The target is a gamma-butyrobetaine hydroxylase-like N-terminal domain-containing protein from Pseudomonadota.

Target sequence: MDKSLSPFKTQSWPTEIRYKKKLNTLEIDFDDGVSYSYSAELLRVESPSAEIRGHDGEKKIIGGCINVSIKDIQSVGNYAIRLVFNDGHDTGIFSWSYLRYLGDNRDKIWAKYLNELEKNGQSRDL

Starting minibinder sequence: SREEEARRRRDERKAEVIRRDFLAAGPGEPLLHRWFERAYERYRSNFEQLKRAVANFFFRLTSRDDGEDWRVRLTPLSPAEMRAKLQ

Here is the predicted structure of the unmutated complex.
């Protein structure tokens, strides 16, 4: 039976998180041996901040983020990171489980995002 | 509301799975088990809060910026370190 470094078998935890400044890419190694890479654009458009939700709680689709970068990474306790983006967005708190979800579902999430942009007449460009 | 009750029930089920895993495969230290039981009782209906409490207790987070990369490392505490933290 595979034992993780955490005290709980059913919860995978990151061991290391790296932001590659020249690549605008966040990399995460998880204690089950899985590693994911996330563009700053993906993290920006999938930010879990309440400010990207409409009146009915449905997530608003934002475009124009293709050149977004991350200016700062701040720990939130030992359970999450806050990402500060160069466009001024700084209210997203990304838990380890949310980052794992994004990694596990990256292709599906990205395809859905691109489809929603097209449906709304929006673009990844400014 | 019915949504809040449904969420609470889902969270309680998730918390119970973690509790069973902890009791079956945890560190085996009586003080750590007592700490976890208190956290479980406090947060069993809010799984996100339980996960936060667990992370904040069982891990050490360090970070470094070397100019090229930001690095954050999350390291589980040893049983001895956890025992010291309970004092």
């Amino acid at each position: 039976m595979d034992k993780s470094l955490s005290p709980f078998k059913t919860q995978s935890w990151p061991t290391e998180i790296r932001y590659k400044k020249k690549l605008n890419t966040l990399e995460i190694d998880f204690d089950d041996g899985v590693s994911y890479s996330y563009s700053a654009e993906l993290l920006r458009v999938e930010s879990p901040s309440a400010e990207i939700r409409g009146h009915d709680g449905e997530k608003k689709i934002i475009g124009g983020c293709i050149n977004v970068s991350i200016k700062d990474i701040q720990s939130v306790g030992n359970y999450a990171i806050r990402l500060v983006f160069n466009d001024g967005h700084d209210t997203g708190i990304f838990s380890w489980s949310y980052l794992r979800y994004l990694g596990d579902n990256r292709d599906k999430i990205w395809a859905k995002y691109l489809n929603e942009l097209e449906k709304n007449g929006q673009s990844r460009d400014l | 509301s019915r949504e809040e009750e449904a969420r609470r029930r889902r969270d309680e089920r998730k918390a119970e799975v973690i509790r069973r895993d902890f009791l079956a495969a945890g560190p085996g230290e009586p003080l750590l088990h007592r700490w976890f039981e208190r956290a479980y009782e406090r947060y069993r209906s809010n799984f996100e809060q339980l996960k936060r409490a667990v992370a904040n207790f069982f891990f050490r987070l360090t970070s470094r910026d070397d100019g090229e990369d930001w690095r954050v490392r999350l390291t589980p505490l040893s049983p001895a370190e956890m025992r010291a933290k309970l004092q």

All structures and effects on binding are a prediction model's estimates, presumably reasonable but never measured.

Trial 1 changes binder Phe59 to Val and is computed to be strongly unfavorable. Phe59, in the first strand, lies against target Ser6 and Trp13 and makes a backbone hydrogen bond to target Asn78. The variant has no reliable placement on the target, but valine is probably too short to replace the aromatic ring. The starting design remains the incumbent, the best design so far.

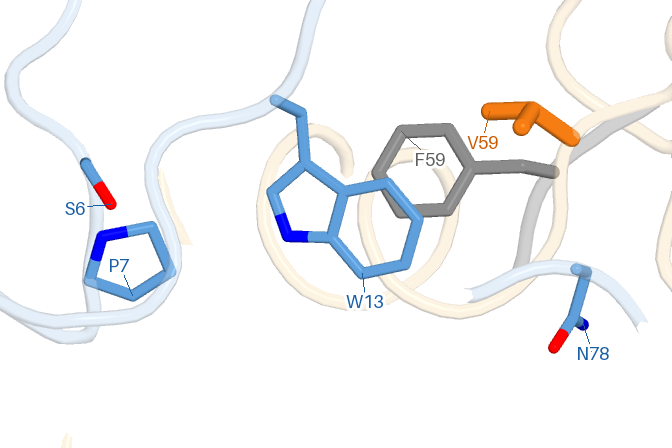
Binder Phe59 to Val, with the old side chain in gray, the new one in orange, and target Ser6, Pro7, Trp13 and Asn78 in blue. Dashes in these pictures mark polar contacts in a single prediction; only those that persist from model to model count as bonds in the text.

Trial 2 combines binder Ala55 to His, Arg71 to Ile and Leu74 to His, with a strongly unfavorable computed result. In the incumbent, Ala55 of the third helix nestles against target Trp13, Asn78 and Tyr79. On the second strand, Arg71 forms a salt bridge with target Glu16 and Leu74 meets target Pro14. The new arrangement is uncertain, and either the polar histidine rings or the missing charge could be responsible.

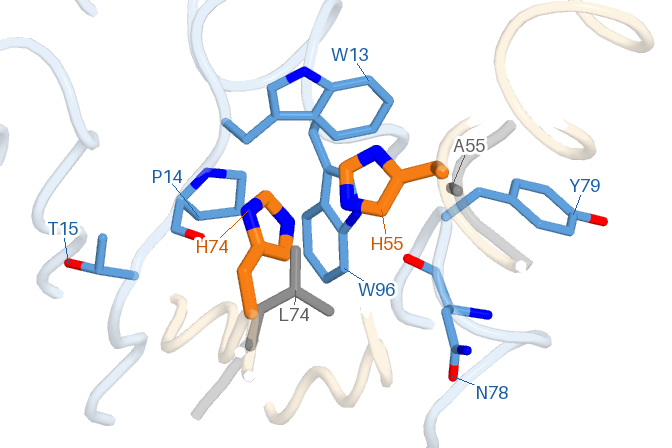
Binder Leu74 to His and Ala55 to His, laid onto the incumbent's pose near target Trp13, Pro14, Asn78 and Tyr79.

In trial 3, binder Asp21 to Glu, Phe22 to Ile and Ala55 to Val are together computed to be unfavorable. In the first helix, position 21 trades its hydrogen bond with target Thr10 for one with the backbone of target Lys9, and position 22 moves from target Phe8 to Pro7. Val55 keeps alanine's partners, but binder Val54 loses target Trp13 and binder Phe36 loses target Phe8. Poorer packing around these aromatic residues may be the cost.

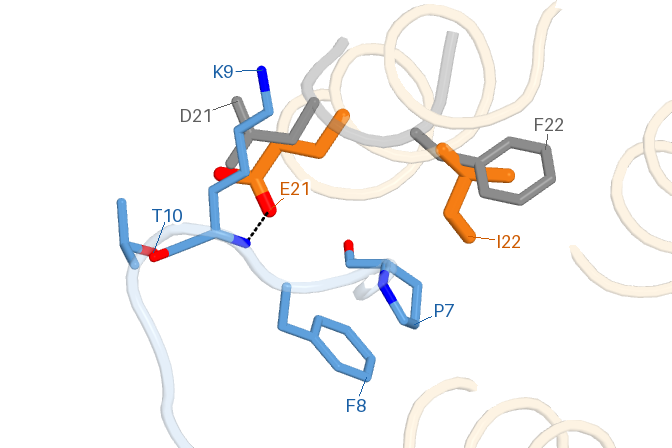
Binder Asp21 to Glu and Phe22 to Ile beside target Pro7, Phe8, Lys9 and Thr10.

Trial 4, binder Asn56 to Met, is computed to be unfavorable. This third-helix asparagine hydrogen bonds to the backbone of target Asn78, whereas methionine simply rests against target Gly77. Binder Trp70 gains contact with target Lys71 and Asp72, while binder Val72 stops packing against target Ile17. The new contacts apparently do not make up for the lost ones.

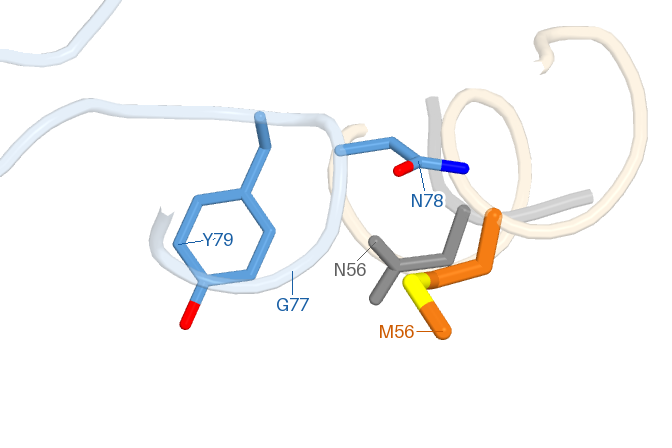
Binder Asn56 to Met beside target Gly77, Asn78 and Tyr79.

Trial 5 takes binder Asp21 to Ser, Leu61 to Ala and Glu68 to Met, and the computed effect is unfavorable. Ser21 loses the hydrogen bond to target Thr10, and Ala61 in the first strand keeps target Asn78 but no longer reaches Ser75. In its loop, Met68 preserves the main-chain hydrogen bond to target Lys21. The shortened side chains are plausible causes, though packing also shifts elsewhere.

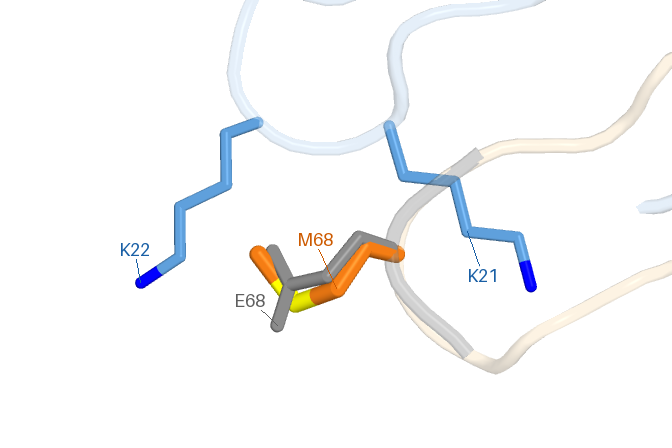
Binder Glu68 to Met beside target Lys21 and Lys22.

For trial 6, binder Ala25 to Thr, Val54 to Ala and Leu61 to Tyr are computed to be strongly unfavorable. Ala25 has no consistent partner in the incumbent, while Val54 sits against target Phe8 and Trp13. Shrinking it may leave a gap, and tyrosine may crowd target Ser75 and Asn78, but the modelled complex is too uncertain to tell.

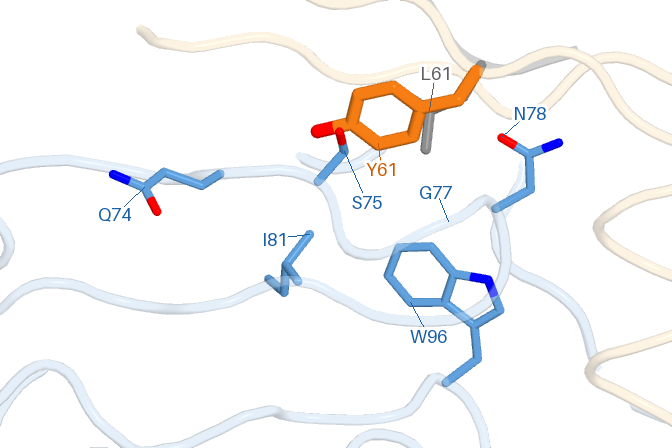
Binder Leu61 to Tyr among target Ser75, Asn78, Ile81 and Trp96.

Trial 7 changes binder Asn56 to Val, which is computed to be strongly unfavorable. No dependable pose emerges. Valine has no side-chain amide to bond with the backbone of target Asn78, and its branching close to the main chain suits helices poorly, which may be why it fares worse than methionine.

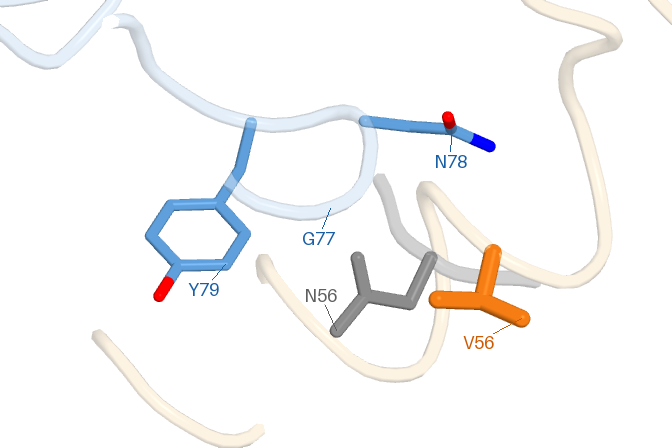
Binder Asn56 to Val beside target Gly77, Asn78 and Tyr79.

Binder Asn56 to Ile, Phe58 to Ile and Leu74 to Asn make up trial 8, computed to be strongly unfavorable. The substitutions remove the amide that bonds to target Asn78, the ring against target Pro7 and the hydrophobic side chain on target Pro14. Any of these losses could matter, and the variant's own contacts are unresolved.

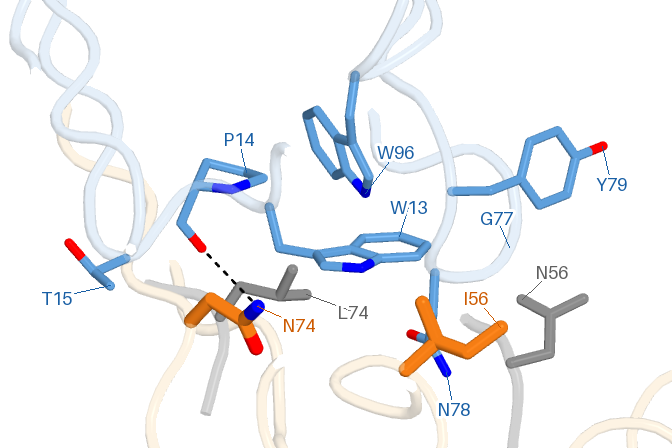
Binder Leu74 to Asn and Asn56 to Ile near target Trp13, Pro14, Asn78 and Trp96.

In trial 9, binder Arg71 to Asp is computed to be strongly unfavorable. Arginine pairs with target Glu16 and lies along target Arg18, despite the positive charges of that residue and target Lys20. The shorter aspartate would presumably give up this packing and repel Glu16, although there is no trustworthy pose to confirm it.

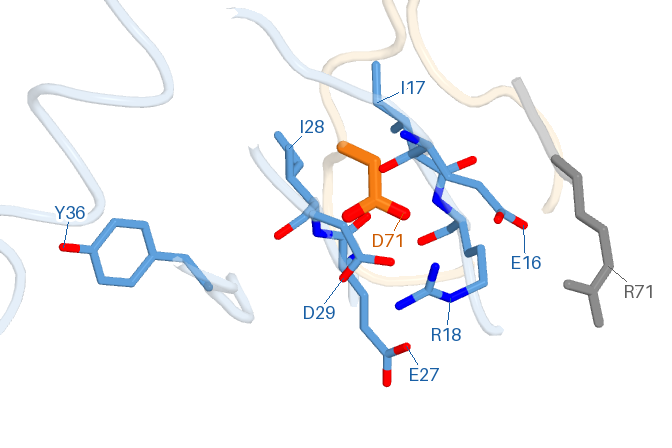
Binder Arg71 to Asp, laid onto the incumbent's pose near target Glu16, Arg18, Glu27 and Asp29.

Trial 10 changes binder Leu74 to Thr, with a strongly unfavorable computed outcome. Leucine covers target Pro14 while its backbone pairs with target Thr15. The variant cannot be placed with confidence. Since threonine generally suits strands, the loss of hydrophobic bulk is the likelier explanation.

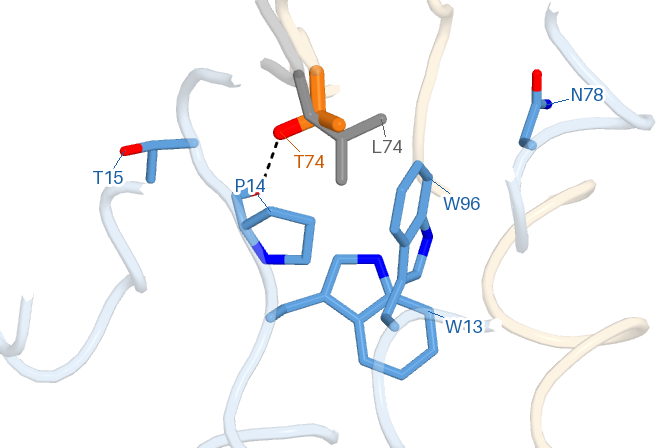
Binder Leu74 to Thr among target Trp13, Pro14, Thr15 and Trp96.

Trial 11, binder Leu74 to Arg, is also computed to be strongly unfavorable. Again the placement is unclear. Arginine has ample length but brings a charge to the site on target Pro14, so together with threonine it suggests that this position needs both size and nonpolar character.

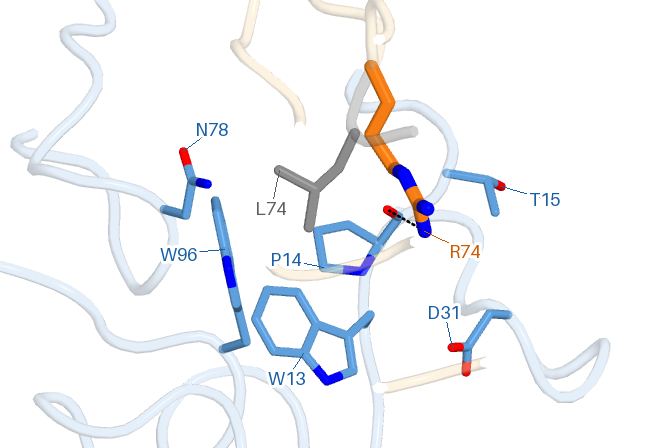
Binder Leu74 to Arg among target Trp13, Pro14, Asp31 and Trp96.

Trial 12 joins binder Arg52 to Met, Ala55 to Val and Asn56 to Tyr, and is computed to be strongly unfavorable. In the incumbent, this part of the third helix faces target Asn78 and Tyr79, with Arg52 against the tyrosine. Losing the Asn56 hydrogen bond fits the earlier trials, but added bulk could contribute too, and the prediction offers no usable contacts.

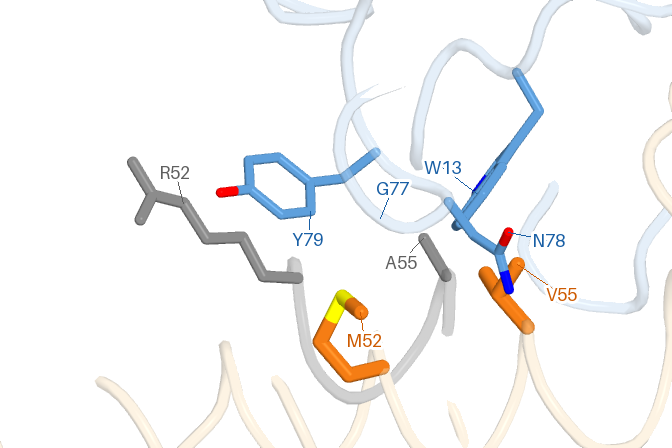
Binder Ala55 to Val and Arg52 to Met near target Trp13, Asn78 and Tyr79.

In trial 13, binder Phe58 to Tyr, Trp70 to Tyr and Val72 to Glu are computed to be strongly unfavorable. Trp70 and Val72 pair through their backbones with target Tyr19 and Ile17, and their side chains meet target Ile73 and Ile17. No convincing complex is predicted. A charge on this hydrophobic patch could be costly, though the aromatic substitutions may share the blame.

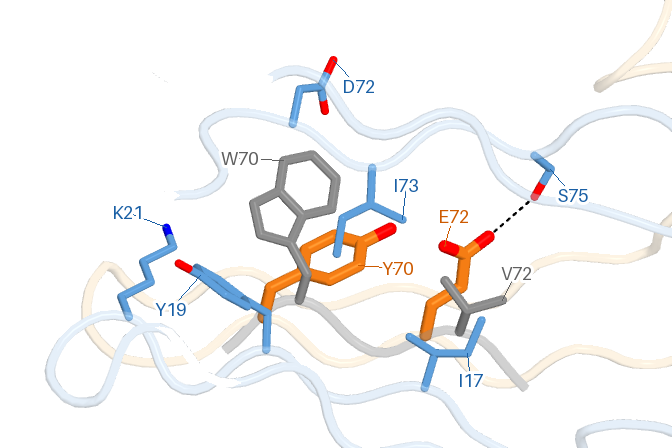
Binder Trp70 to Tyr and Val72 to Glu near target Ile17, Tyr19 and Ile73.

Trial 14 changes binder Gly26 to Tyr and is computed to be favorable. The glycine, in the loop after the first helix, makes no lasting contact, whereas tyrosine reaches target Pro7. Aromatic rings stack well against proline, which probably explains the gain. Binder Ala25 also meets Pro7 and binder Asn56 adds a backbone hydrogen bond to target Asn78, while packing is lost between binder Asp21 and target Thr10 and between binder Phe36 and target Phe8. The Tyr26 variant becomes the incumbent.

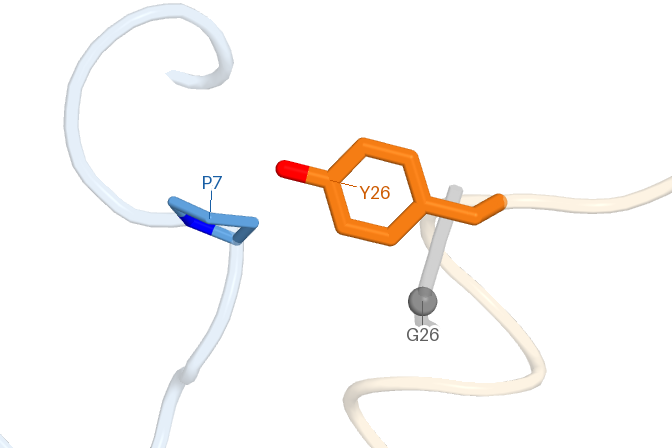
Binder Gly26 to Tyr beside target Pro7.

Trial 15 takes binder Asp21 to Ala, Arg52 to Val and Glu68 to Tyr, and is computed to be strongly unfavorable against the new incumbent. Asp21 there hydrogen bonds to target Thr10 and the backbone of target Lys9 and Thr10, while alanine only grazes target Pro7. Val52 and Tyr68 keep their predecessors' contacts, making position 21 the main suspect. However, binder Asn56 also loses its added bond, and binder Val72 its packing against target Ile17.

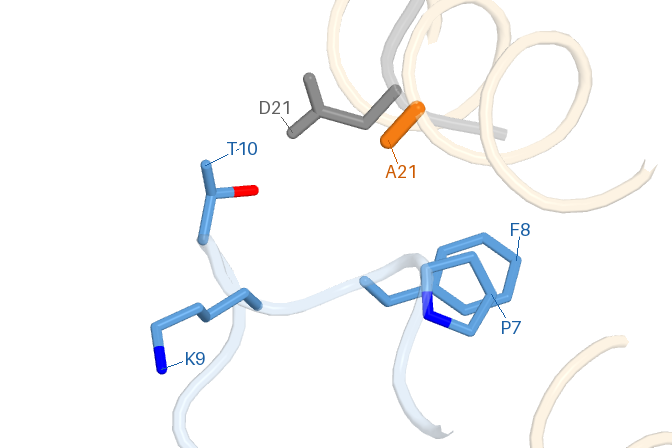
Binder Asp21 to Ala beside target Pro7, Phe8, Lys9 and Thr10.

In trial 16, binder Arg52 to Pro is computed to be unfavorable. Proline still touches target Tyr79, so the local contacts do not explain the result. It may distort the third helix, which would fit the loss of contact between binder Phe47 and target Gln11.

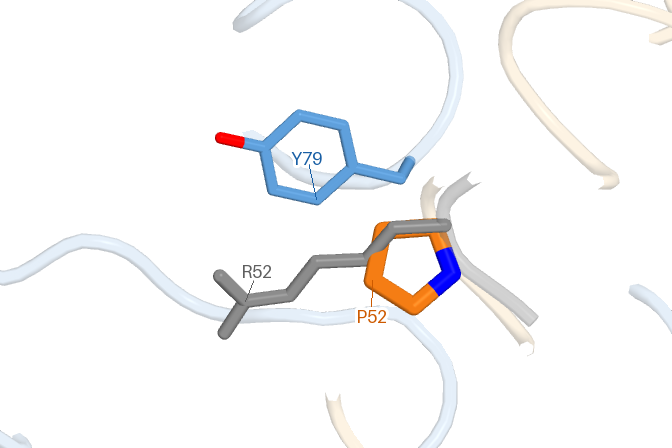
Binder Arg52 to Pro beside target Tyr79.

Trial 17 combines binder Asp21 to Asn, Asn56 to Thr and Arg73 to Asn, for a strongly unfavorable computed effect. Asn21 rests on target Pro7 without the bonds to target Lys9 and Thr10, Thr56 merely brushes the target loop around Asn78, and Asn73 lacks arginine's salt bridge to target Glu16. Binder Ala55 gains packing and a backbone bond with Asn78, apparently too little to offset these polar losses.

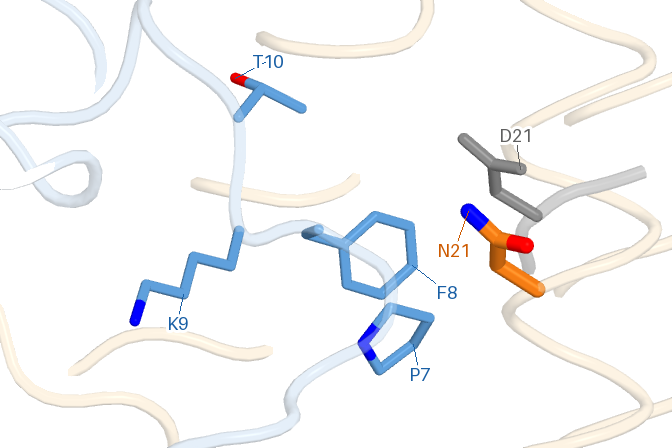
Binder Asp21 to Asn beside target Pro7, Phe8, Lys9 and Thr10.

In trial 18, binder Asp21 to Glu, Asp69 to Phe and Val72 to Ala are computed to be favorable. Glu21 keeps aspartate's hydrogen bonds and adds packing against target Lys9 and Thr10. On the second strand, Phe69 stays against target Lys20 without the former salt bridge, and Ala72 retains its bond and packing with target Ile17. Binder Trp70 now reaches Ile17 too, and binder Leu61 gains a backbone bond to target Asn78. Binder Arg71 loses both its salt bridge to target Glu16 and its proximity to the like charge of target Lys20. Closer packing may outweigh the lost salt bridges, but no substitution can be credited alone. All three are carried forward.

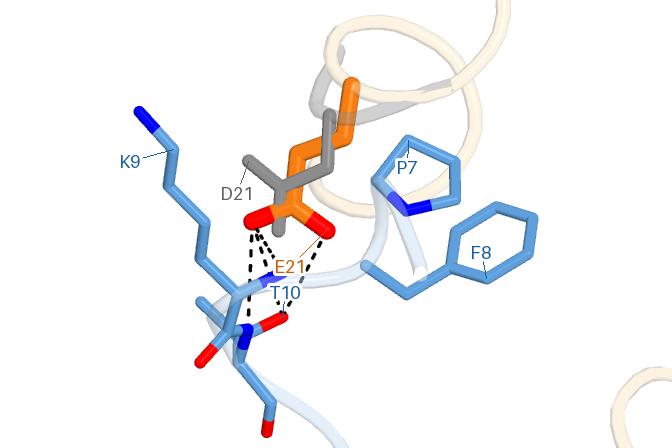
Binder Asp21 to Glu beside target Pro7, Phe8, Lys9 and Thr10.

The best design overall carries Asp21 to Glu, Gly26 to Tyr, Asp69 to Phe and Val72 to Ala. It is computed to be far more favorable than the start, with a confidently predicted interface.

Final sequence: SREEEARRRRDERKAEVIRREFLAAYPGEPLLHRWFERAYERYRSNFEQLKRAVANFFFRLTSRDDGEFWRARLTPLSPAEMRAKLQ

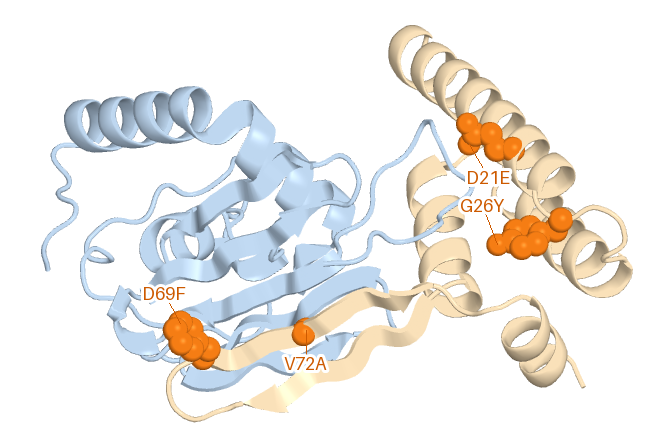
The whole final complex, with the target in pale blue, the binder in pale orange and the side chains that differ from the start as orange spheres.

Against the target loop from Pro7 to Thr10, the predictions favor aromatic packing and an acidic hydrogen-bond acceptor. Binder Tyr26 is the only gain isolated by a single substitution, and it joins Phe22 and Phe58 around target Pro7 and Phe8. Binder position 21 appears to suit Asp or Glu, although it changes only in combinations and Glu occurs in both a favorable and an unfavorable one.

Around target Trp13, Asn78 and Tyr79, the predictions favor a large ring at binder position 59 and asparagine's amide at 56. Support for keeping binder Val54, Ala55 and Leu61 is less direct. Along the target strand from Thr15 to Tyr19, they favor backbone pairing backed by nonpolar side chains, namely binder Trp70, a small residue at 72 and Leu74, with binder Arg73 facing target Glu16.

In the binder, the predictions argue against shrinking Phe59, replacing Asn56 with a hydrophobic residue, making position 74 polar or charged, and placing aspartate at 71 or proline at 52.